Shaping a nanobody to a PadR family regulator

A glycine set within a helix, with no side chain to cover its backbone, is the most distinctive residue of this site. Around it lie leucines, alanines and a few polar residues. The target is a PadR family transcriptional regulator from Emticicia, possibly just one domain of it, and the binder is a nanobody. All structures and binding effects here are computed estimates that only experiments could confirm.

Target sequence: MKKTILGELEELVLLVVAASSESVYGVPVMEQLQELTGRDFTIGAVHTTLYRLEEKGFLVSTVGGATPERGGRRKRLFALTASGGQALLEVQQMRSQLWQTIPQSKLSSLGLSTNLL

Starting nanobody: QVQLQESGGGLVQAGGSLRLSCAASGSISSFFFVGWYRQAPGKLRELVAAISRGGTTVYADSVKGRFTISRDNAKNTVYLQMNSLKAEDTAVYYCNAFRLRGGSFYQYWGQGTQVTVSS

In silico complex, binder last:
Amino acid sequence: MKKTILGELEELVLLVVAASSESVYGVPVMEQLQELTGRDFTIGAVHTTLYRLEEKGFLVSTVGGATPERGGRRKRLFALTASGGQALLEVQQMRSQLWQTIPQSKLSSLGLSTNLL
Amino acid sequence: QVQLQESGGGLVQAGGSLRLSCAASGSISSFFFVGWYRQAPGKLRELVAAISRGGTTVYADSVKGRFTISRDNAKNTVYLQMNSLKAEDTAVYYCNAFRLRGGSFYQYWGQGTQVTVSS
Repeated sequence: MKKTILGELEELVLLVVAASSESVYGVPVMEQLQELTGRDFTIGAVHTTLYRLEEKGFLVSTVGGATPERGGRRKRLFALTASGGQALLEVQQMRSQLWQTIPQSKLSSLGLSTNLL
Repeated sequence: QVQLQESGGGLVQAGGSLRLSCAASGSISSFFFVGWYRQAPGKLRELVAAISRGGTTVYADSVKGRFTISRDNAKNTVYLQMNSLKAEDTAVYYCNAFRLRGGSFYQYWGQGTQVTVSS
């Protein structure tokens, strides 16, 4: 069975797009990533990642209307595809299964609470 | 603290239908995925269906065309309509949700509802 391959930035970008209620362009994605992780990202890296995710079929994009934040230029809006959603959920399922292999007594001794059980 | 409560499980004959409901304590619009997993005896828990905040649906191949996920944000409820049920659909069905809040990722599970399909 072929495993879905997502790089770390790809997963983070895909999660931010999935967390949005509508289609999004690169600047809000970059801003949300920075807020969530406390790390700096460049708009160039975010755009490269968005296009790579679209190439993989995990996102789909359309050209939307101009906004003042972009100096009146049209923006490309990205939305999650079913394949992209499946990729995220497969990764989360794998992580959940790995977490379930950690003995509950060990988690408690480390001071960790878990909703996995 | 978010709680998920499943309902609608039960015993049904093969070819029949059931509708599962998952009610959330709080707004389901705050979750970026809500969905259903199932676990049959001796098997790992597997994805059945999910719906994103933006309305994108995901289905396991084994249920495509038979199951439909939908949501009603006003009722804070996600539904799984299960048609043309087969014996292999027998499992405990769990509601599951993901939320991003305050920079943290949260996952929630319901207690599960039994679905039994008899031949």

Numbering runs sequentially along each chain and follows no antibody scheme. Each design makes a replacement in the baseline, the best binder so far, and is compared with it. Replacements are always in the binder, mostly within reach of the target, in the loops CDR1, CDR2 and CDR3.

Q: Binder F33, in CDR1, rests against the helical glycine, target G85, and against L80 and L89. True or false: F33L is predicted to cost some binding.

A: True, predicted binding falls, and the variant has no reliable placement on the target. Leucine is still hydrophobic, but it probably cannot cover the exposed glycine backbone as a flat ring does.

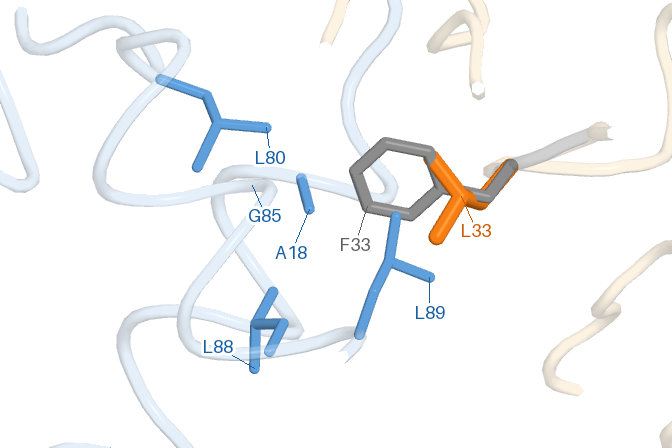
F33L laid onto the baseline pose near target L80, G85 and L89, with the old side chain gray, the new one orange and target residues blue. Throughout, dashed lines are the polar contacts of just the one model drawn; some don't hold up in repeat predictions, and the text doesn't count them.

Q: F33M puts a flexible chain in place of the same ring over target L80, G85 and L89. Is this variant predicted to bind more strongly?

A: No, it appears to bind more weakly, and its position is uncertain. Methionine can adapt to a hollow, but that seems a poor substitute for a broad, rigid face.

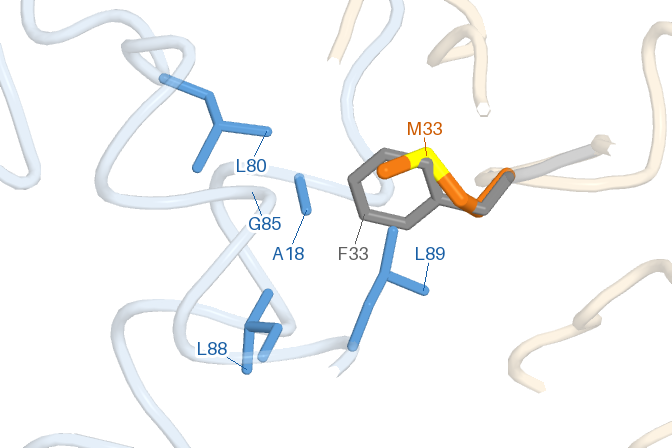
F33M laid onto the baseline pose beside target L80, G85 and L89.

Q: Binder G54, in CDR2, just grazes the target loop at S20 and S21. Would you expect G54V to help engagement?

A: No, it should hinder engagement, and no convincing complex emerges. Glycine allows backbone angles that valine resists, so the CDR2 turn may be strained.

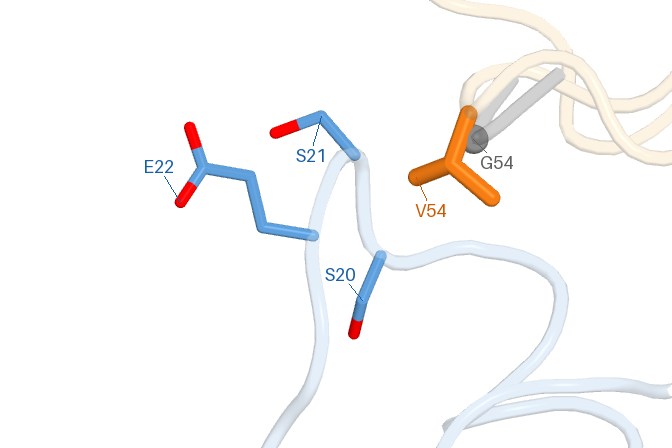
G54V laid onto the baseline pose near target S20, S21 and E22.

Q: True or false: F33I, a branched side chain where the ring meets target L80, G85 and L89, would cost predicted binding.

A: True, modelled binding is lost along with any dependable pose. As with leucine and methionine, hydrophobicity without the ring's shape appears insufficient.

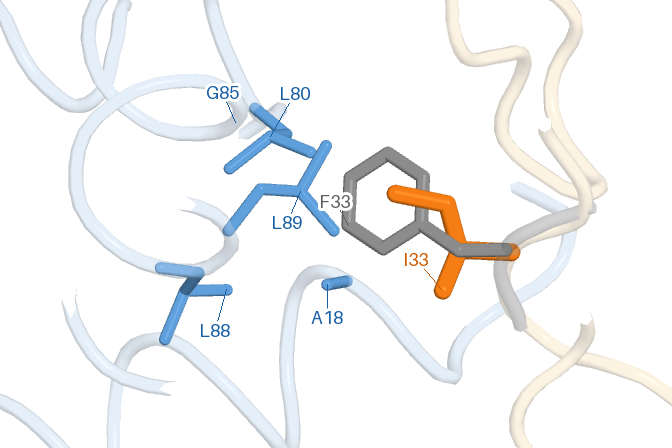
F33I laid onto the baseline pose among target L80, G85 and L89.

Q: Binder T56, in CDR2, hydrogen bonds to the backbone of target L80 and nestles against L80 and T81. Is T56H predicted to bind more strongly?

A: No, it appears weaker, with no settled arrangement. Histidine can form hydrogen bonds too, but its larger ring probably cannot match threonine's close approach to the backbone.

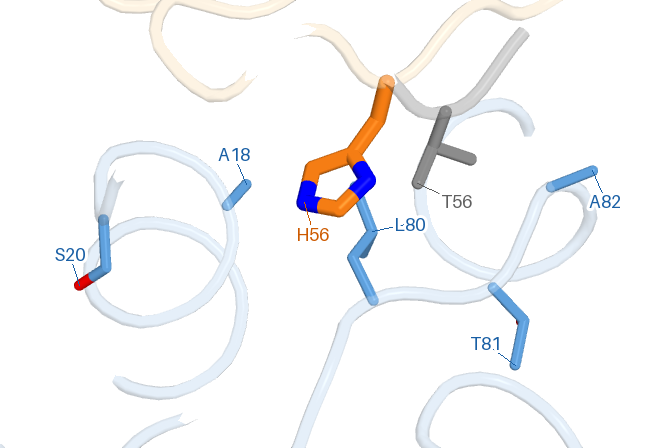
T56H beside target L80, T81 and A82.

Q: G54K places a long, positive side chain where glycine skims target S20 and S21. Would you expect it to help?

A: No, it should hinder engagement, and the binder's placement becomes doubtful. Since valine and lysine differ so much, the likely common problem is having a side chain in this turn at all.

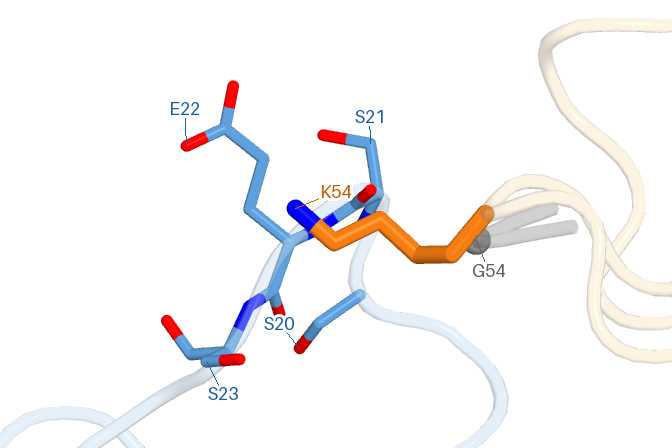
G54K laid onto the baseline pose near target S20, S21, E22 and S23.

Q: Binder V58, in CDR2, lies along the target helix at A82, G85, Q86 and L89. True or false: V58I is predicted to cost some binding.

A: True, computed binding drops, and no trustworthy pose remains. Isoleucine adds only one carbon, which suggests that valine already fills the space against the helix.

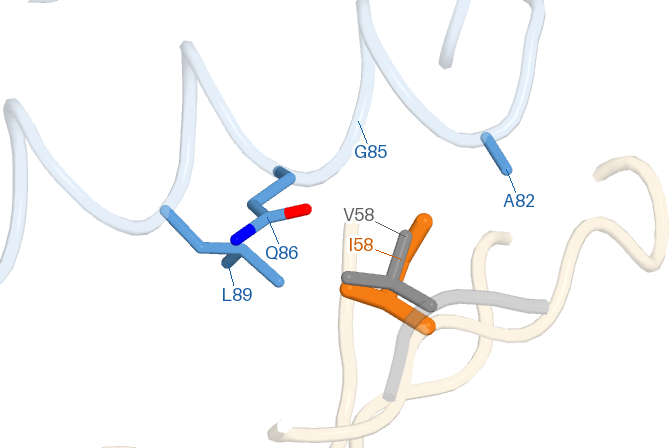
V58I against target A82, G85, Q86 and L89.

Q: Binder S52, in CDR2, makes only glancing contact with target L80. Is S52P predicted to bind more strongly?

A: No, it appears to bind more weakly and has no well-defined position. Proline removes a hydroxyl and a backbone hydrogen bond donor, either of which may help to shape CDR2.

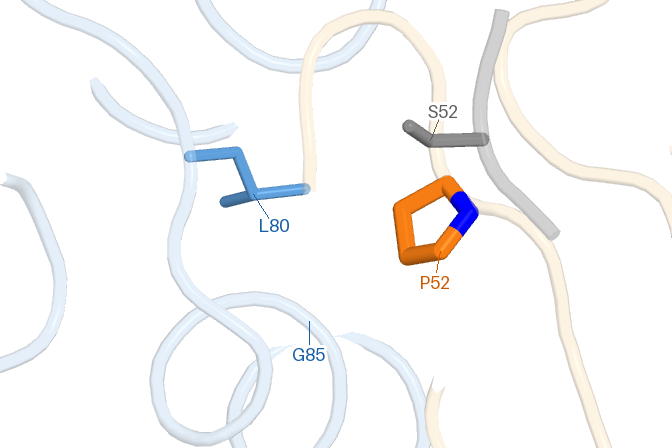
S52P laid onto the baseline pose near target L80 and G85.

Q: Would you expect S52L to help, by setting a leucine where serine brushes target L80?

A: No, it should hinder engagement, and the complex is left unresolved. Pairing leucines sounds attractive, but both replacements here suggest that the loop needs serine's small size or its hydroxyl.

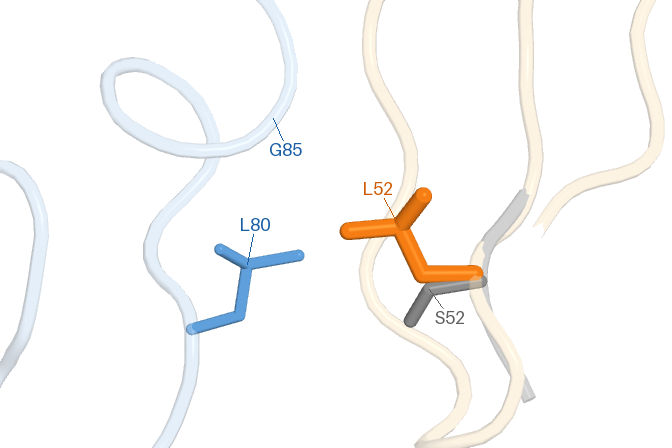
S52L laid onto the baseline pose near target L80 and G85.

Q: F33Y keeps the ring that covers target L80, G85 and L89 and adds a hydroxyl. True or false: this costs predicted binding.

A: True, predicted binding declines, again without a credible pose. The hydroxyl may be crowded, or buried among leucines without a partner. An aromatic ring alone does not seem to be enough.

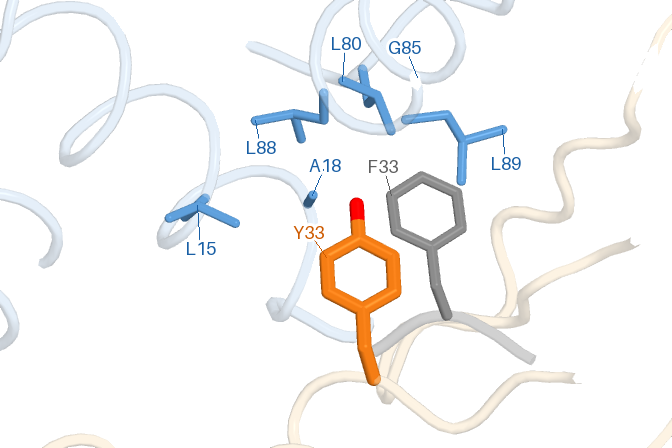
F33Y surrounded by target L15, A18, L80, G85, L88 and L89.

Q: Binder T57, in CDR2, only just reaches target A82. Is T57Y predicted to bind more strongly?

A: No, it appears weaker, and its placement is unreliable. So slight a contact does not explain the loss, though threonine may support the local backbone shape.

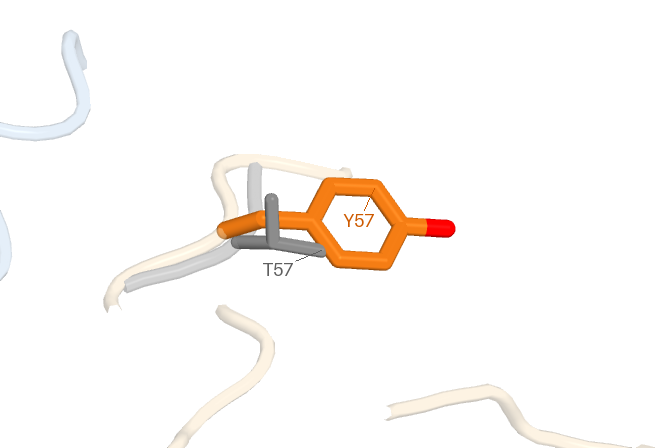
T57Y laid onto the baseline pose, with no target residue close enough to be drawn.

Q: Binder R53, in CDR2, hydrogen bonds to the backbone of target A19 and leans on A19 and S21. Would you expect R53I to help?

A: No, it should hinder engagement, with no clear pose to inspect. Backbone oxygens at a helix end are good partners for arginine, and isoleucine's side chain cannot donate such a bond. The baseline is still the starting nanobody.

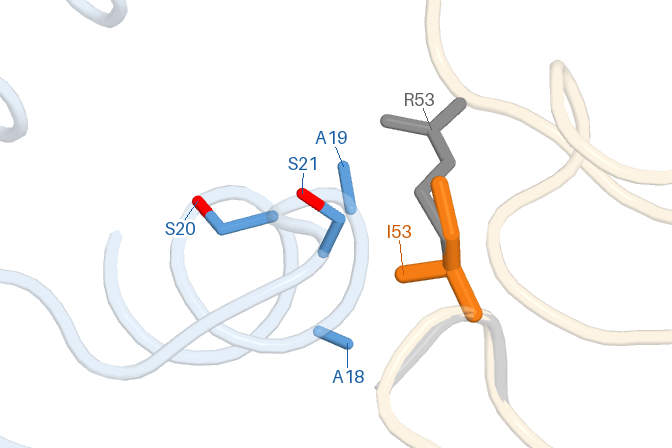
R53I laid onto the baseline pose near target A18, A19, S20 and S21.

Q: Binder Q107, in CDR3, lightly touches target S96 and N115. True or false: Q107D is predicted to cost some binding.

A: False, it gains predicted binding, and Q107D is carried into the baseline. D107 hydrogen bonds to target S96, makes a backbone-to-backbone bond with N115 and contacts L117. Binder F33 adds contacts with target A18 and L88, and binder A50 with L89. Meanwhile binder T56 loses its bond to L80 and its contact with T81, and binder F105 leaves Q92. With so much shifting, the gain may reflect how the whole binder sits as much as any new bond.

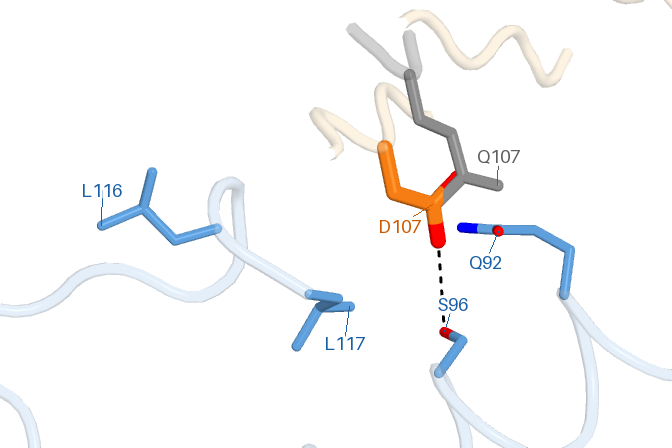
Q107D near target Q92, S96, L116 and L117.

Q: Binder F98, in CDR3, presses against target L15, L89 and Q92. Is F98R predicted to bind more strongly?

A: No, it appears to bind far more weakly, and no convincing pose survives. Arginine might suit the glutamine, but it probably brings a charge between leucines while giving up the ring's hydrophobic surface.

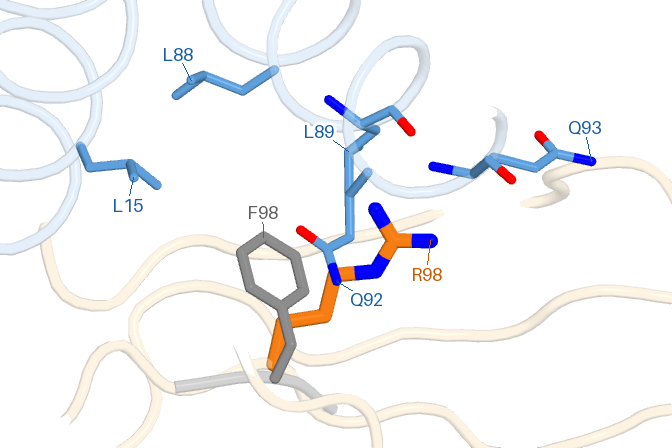
F98R laid onto the baseline pose among target L15, L88, L89, Q92 and Q93.

Q: Binder F32, in CDR1, contacts target L15 and A19 in the current baseline. Would you expect F32I to help?

A: Yes, it should help, and the baseline becomes F32I+Q107D. I32 sits against target A18 and A19. Binder T56 regains its bond to L80 and its contact with T81, and binder F33 gains contact with L80. Lost are the contacts of F33 with target A18 and of binder A50 with L89, and a hydrogen bond from binder S52 to the A18 backbone. A more compact side chain plausibly fits these alanines better and lets CDR2 settle.

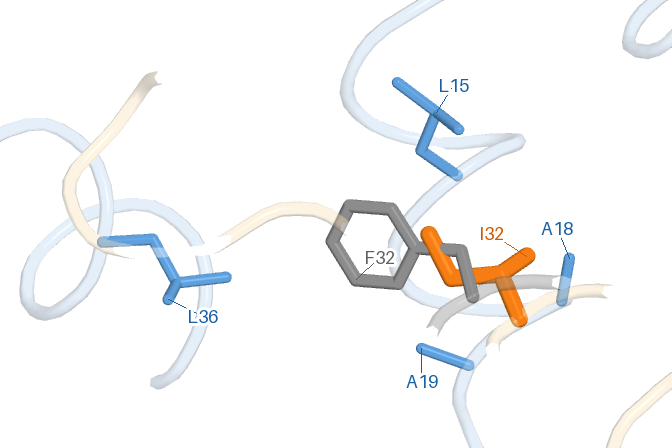
F32I beside target L15, A18, A19 and L36.

Q: In this baseline, binder D107 hydrogen bonds to target Q92 and S96. True or false: D107P is predicted to cost some binding.

A: False, it gains predicted binding, and the baseline becomes F32I+Q107P relative to the start. P107 keeps no steady contact with the target, so contacts do not explain the gain. Aspartate's bonds appear dispensable. Both aspartate and proline may favor a useful CDR3 shape more than glutamine does, with proline adding rigidity.

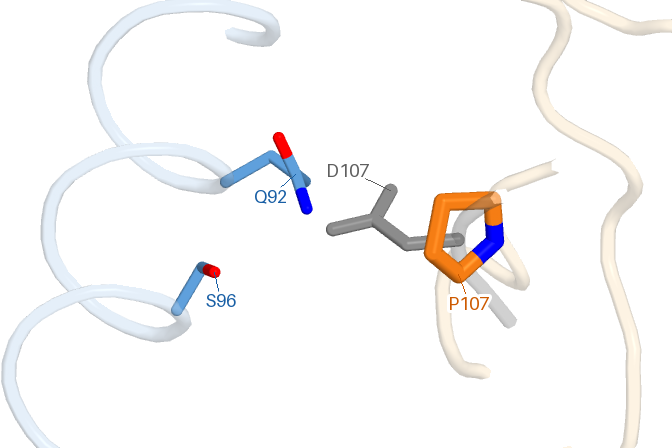
D107P near target Q92 and S96.

Q: Binder L100, in CDR3, meets target L15 and L36. Is L100F predicted to bind more strongly?

A: No, it appears far weaker, and the binder has no dependable position. The chemistry stays hydrophobic, so shape is the likely problem: a wide, stiff ring may not fit where leucine does.

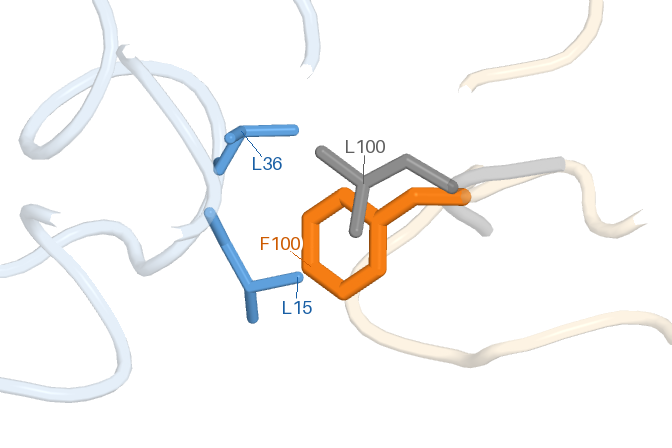
L100F laid onto the baseline pose against target L15 and L36.

Q: Binder T56 again bonds to the backbone of target L80 and touches L80 and T81. Would you expect T56D to help?

A: No, it should hinder engagement severely, and the pose becomes uncertain. Charged aspartate cannot donate a hydrogen bond and lacks threonine's methyl group. Together with histidine, it suggests that this spot needs a small, neutral, polar side chain.

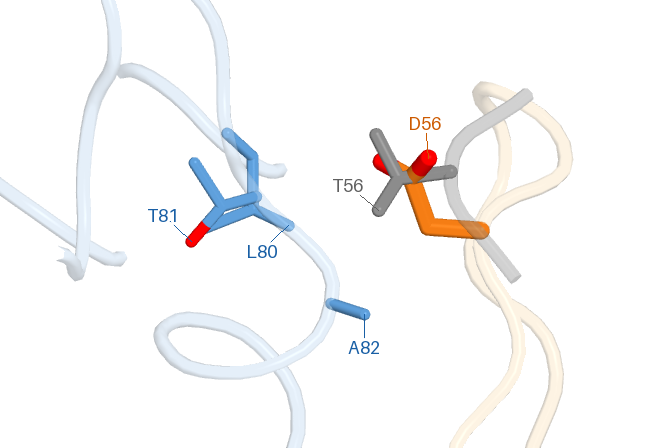
T56D beside target L80, T81 and A82.

Q: Binder I32 now lies against target L15, A18 and A19. True or false: I32T is predicted to cost some binding.

A: False, predicted binding is about the same, so the baseline keeps isoleucine. T32 holds on to A18 and A19 but not L15, and binder G54 gains a backbone-to-backbone hydrogen bond with target S20. Both side chains branch close to the backbone, so compact shape may matter more here than hydrophobicity.

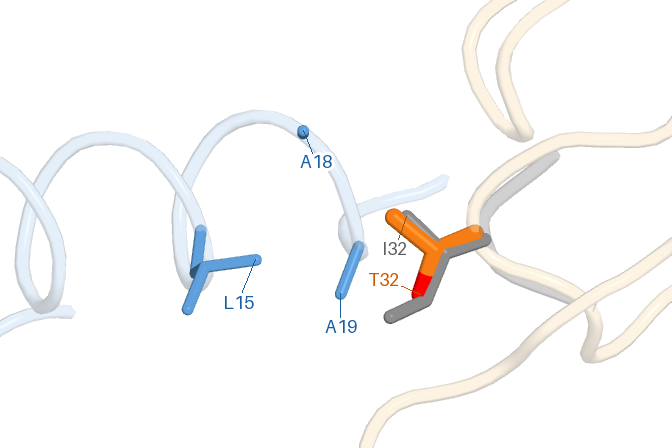
I32T beside target L15, A18 and A19.

The best design overall is F32I+Q107P. It is predicted to bind far better than the starting nanobody, although its modelled interface is only moderately certain.

Final nanobody: QVQLQESGGGLVQAGGSLRLSCAASGSISSFIFVGWYRQAPGKLRELVAAISRGGTTVYADSVKGRFTISRDNAKNTVYLQMNSLKAEDTAVYYCNAFRLRGGSFYPYWGQGTQVTVSS

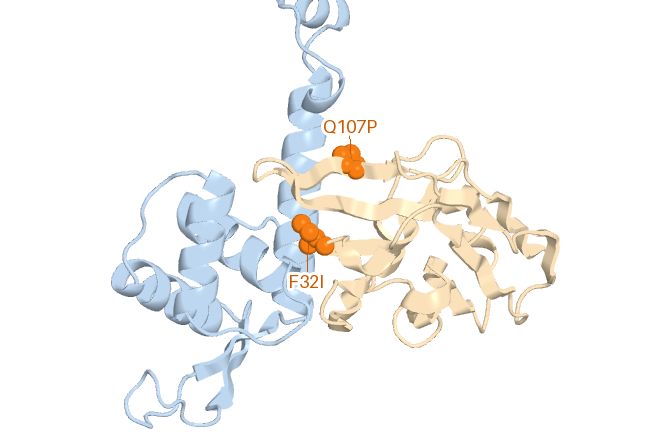
The whole final complex, with the target pale blue, the binder pale orange and the side chains of I32 and P107, which differ from the start, as orange spheres.

For this target, the predictions favor closely fitted hydrophobic side chains with polar contacts alongside. Binder F33 and V58 cover target G85 and L89, F98 meets L89 and Q92, and L100 meets L15 and L36. Binder L47, in the framework, also touches target L89, and binder F105 touches L15, L88 and Q92, but neither is tested. Position 32 does best with a compact branched residue, isoleucine or threonine, against target A18 and A19.

In CDR2, the predictions favor R53 and T56 for their hydrogen bonds to the target backbone at A19 and L80, and they favor keeping S52, G54 and T57 despite their slight contacts. Proline is preferred at 107 even without a steady contact. They weigh against any of the tested substitutes for F33, extra bulk in CDR2, and above all a positive charge at 98, a negative charge at 56 or a phenyl ring at 100.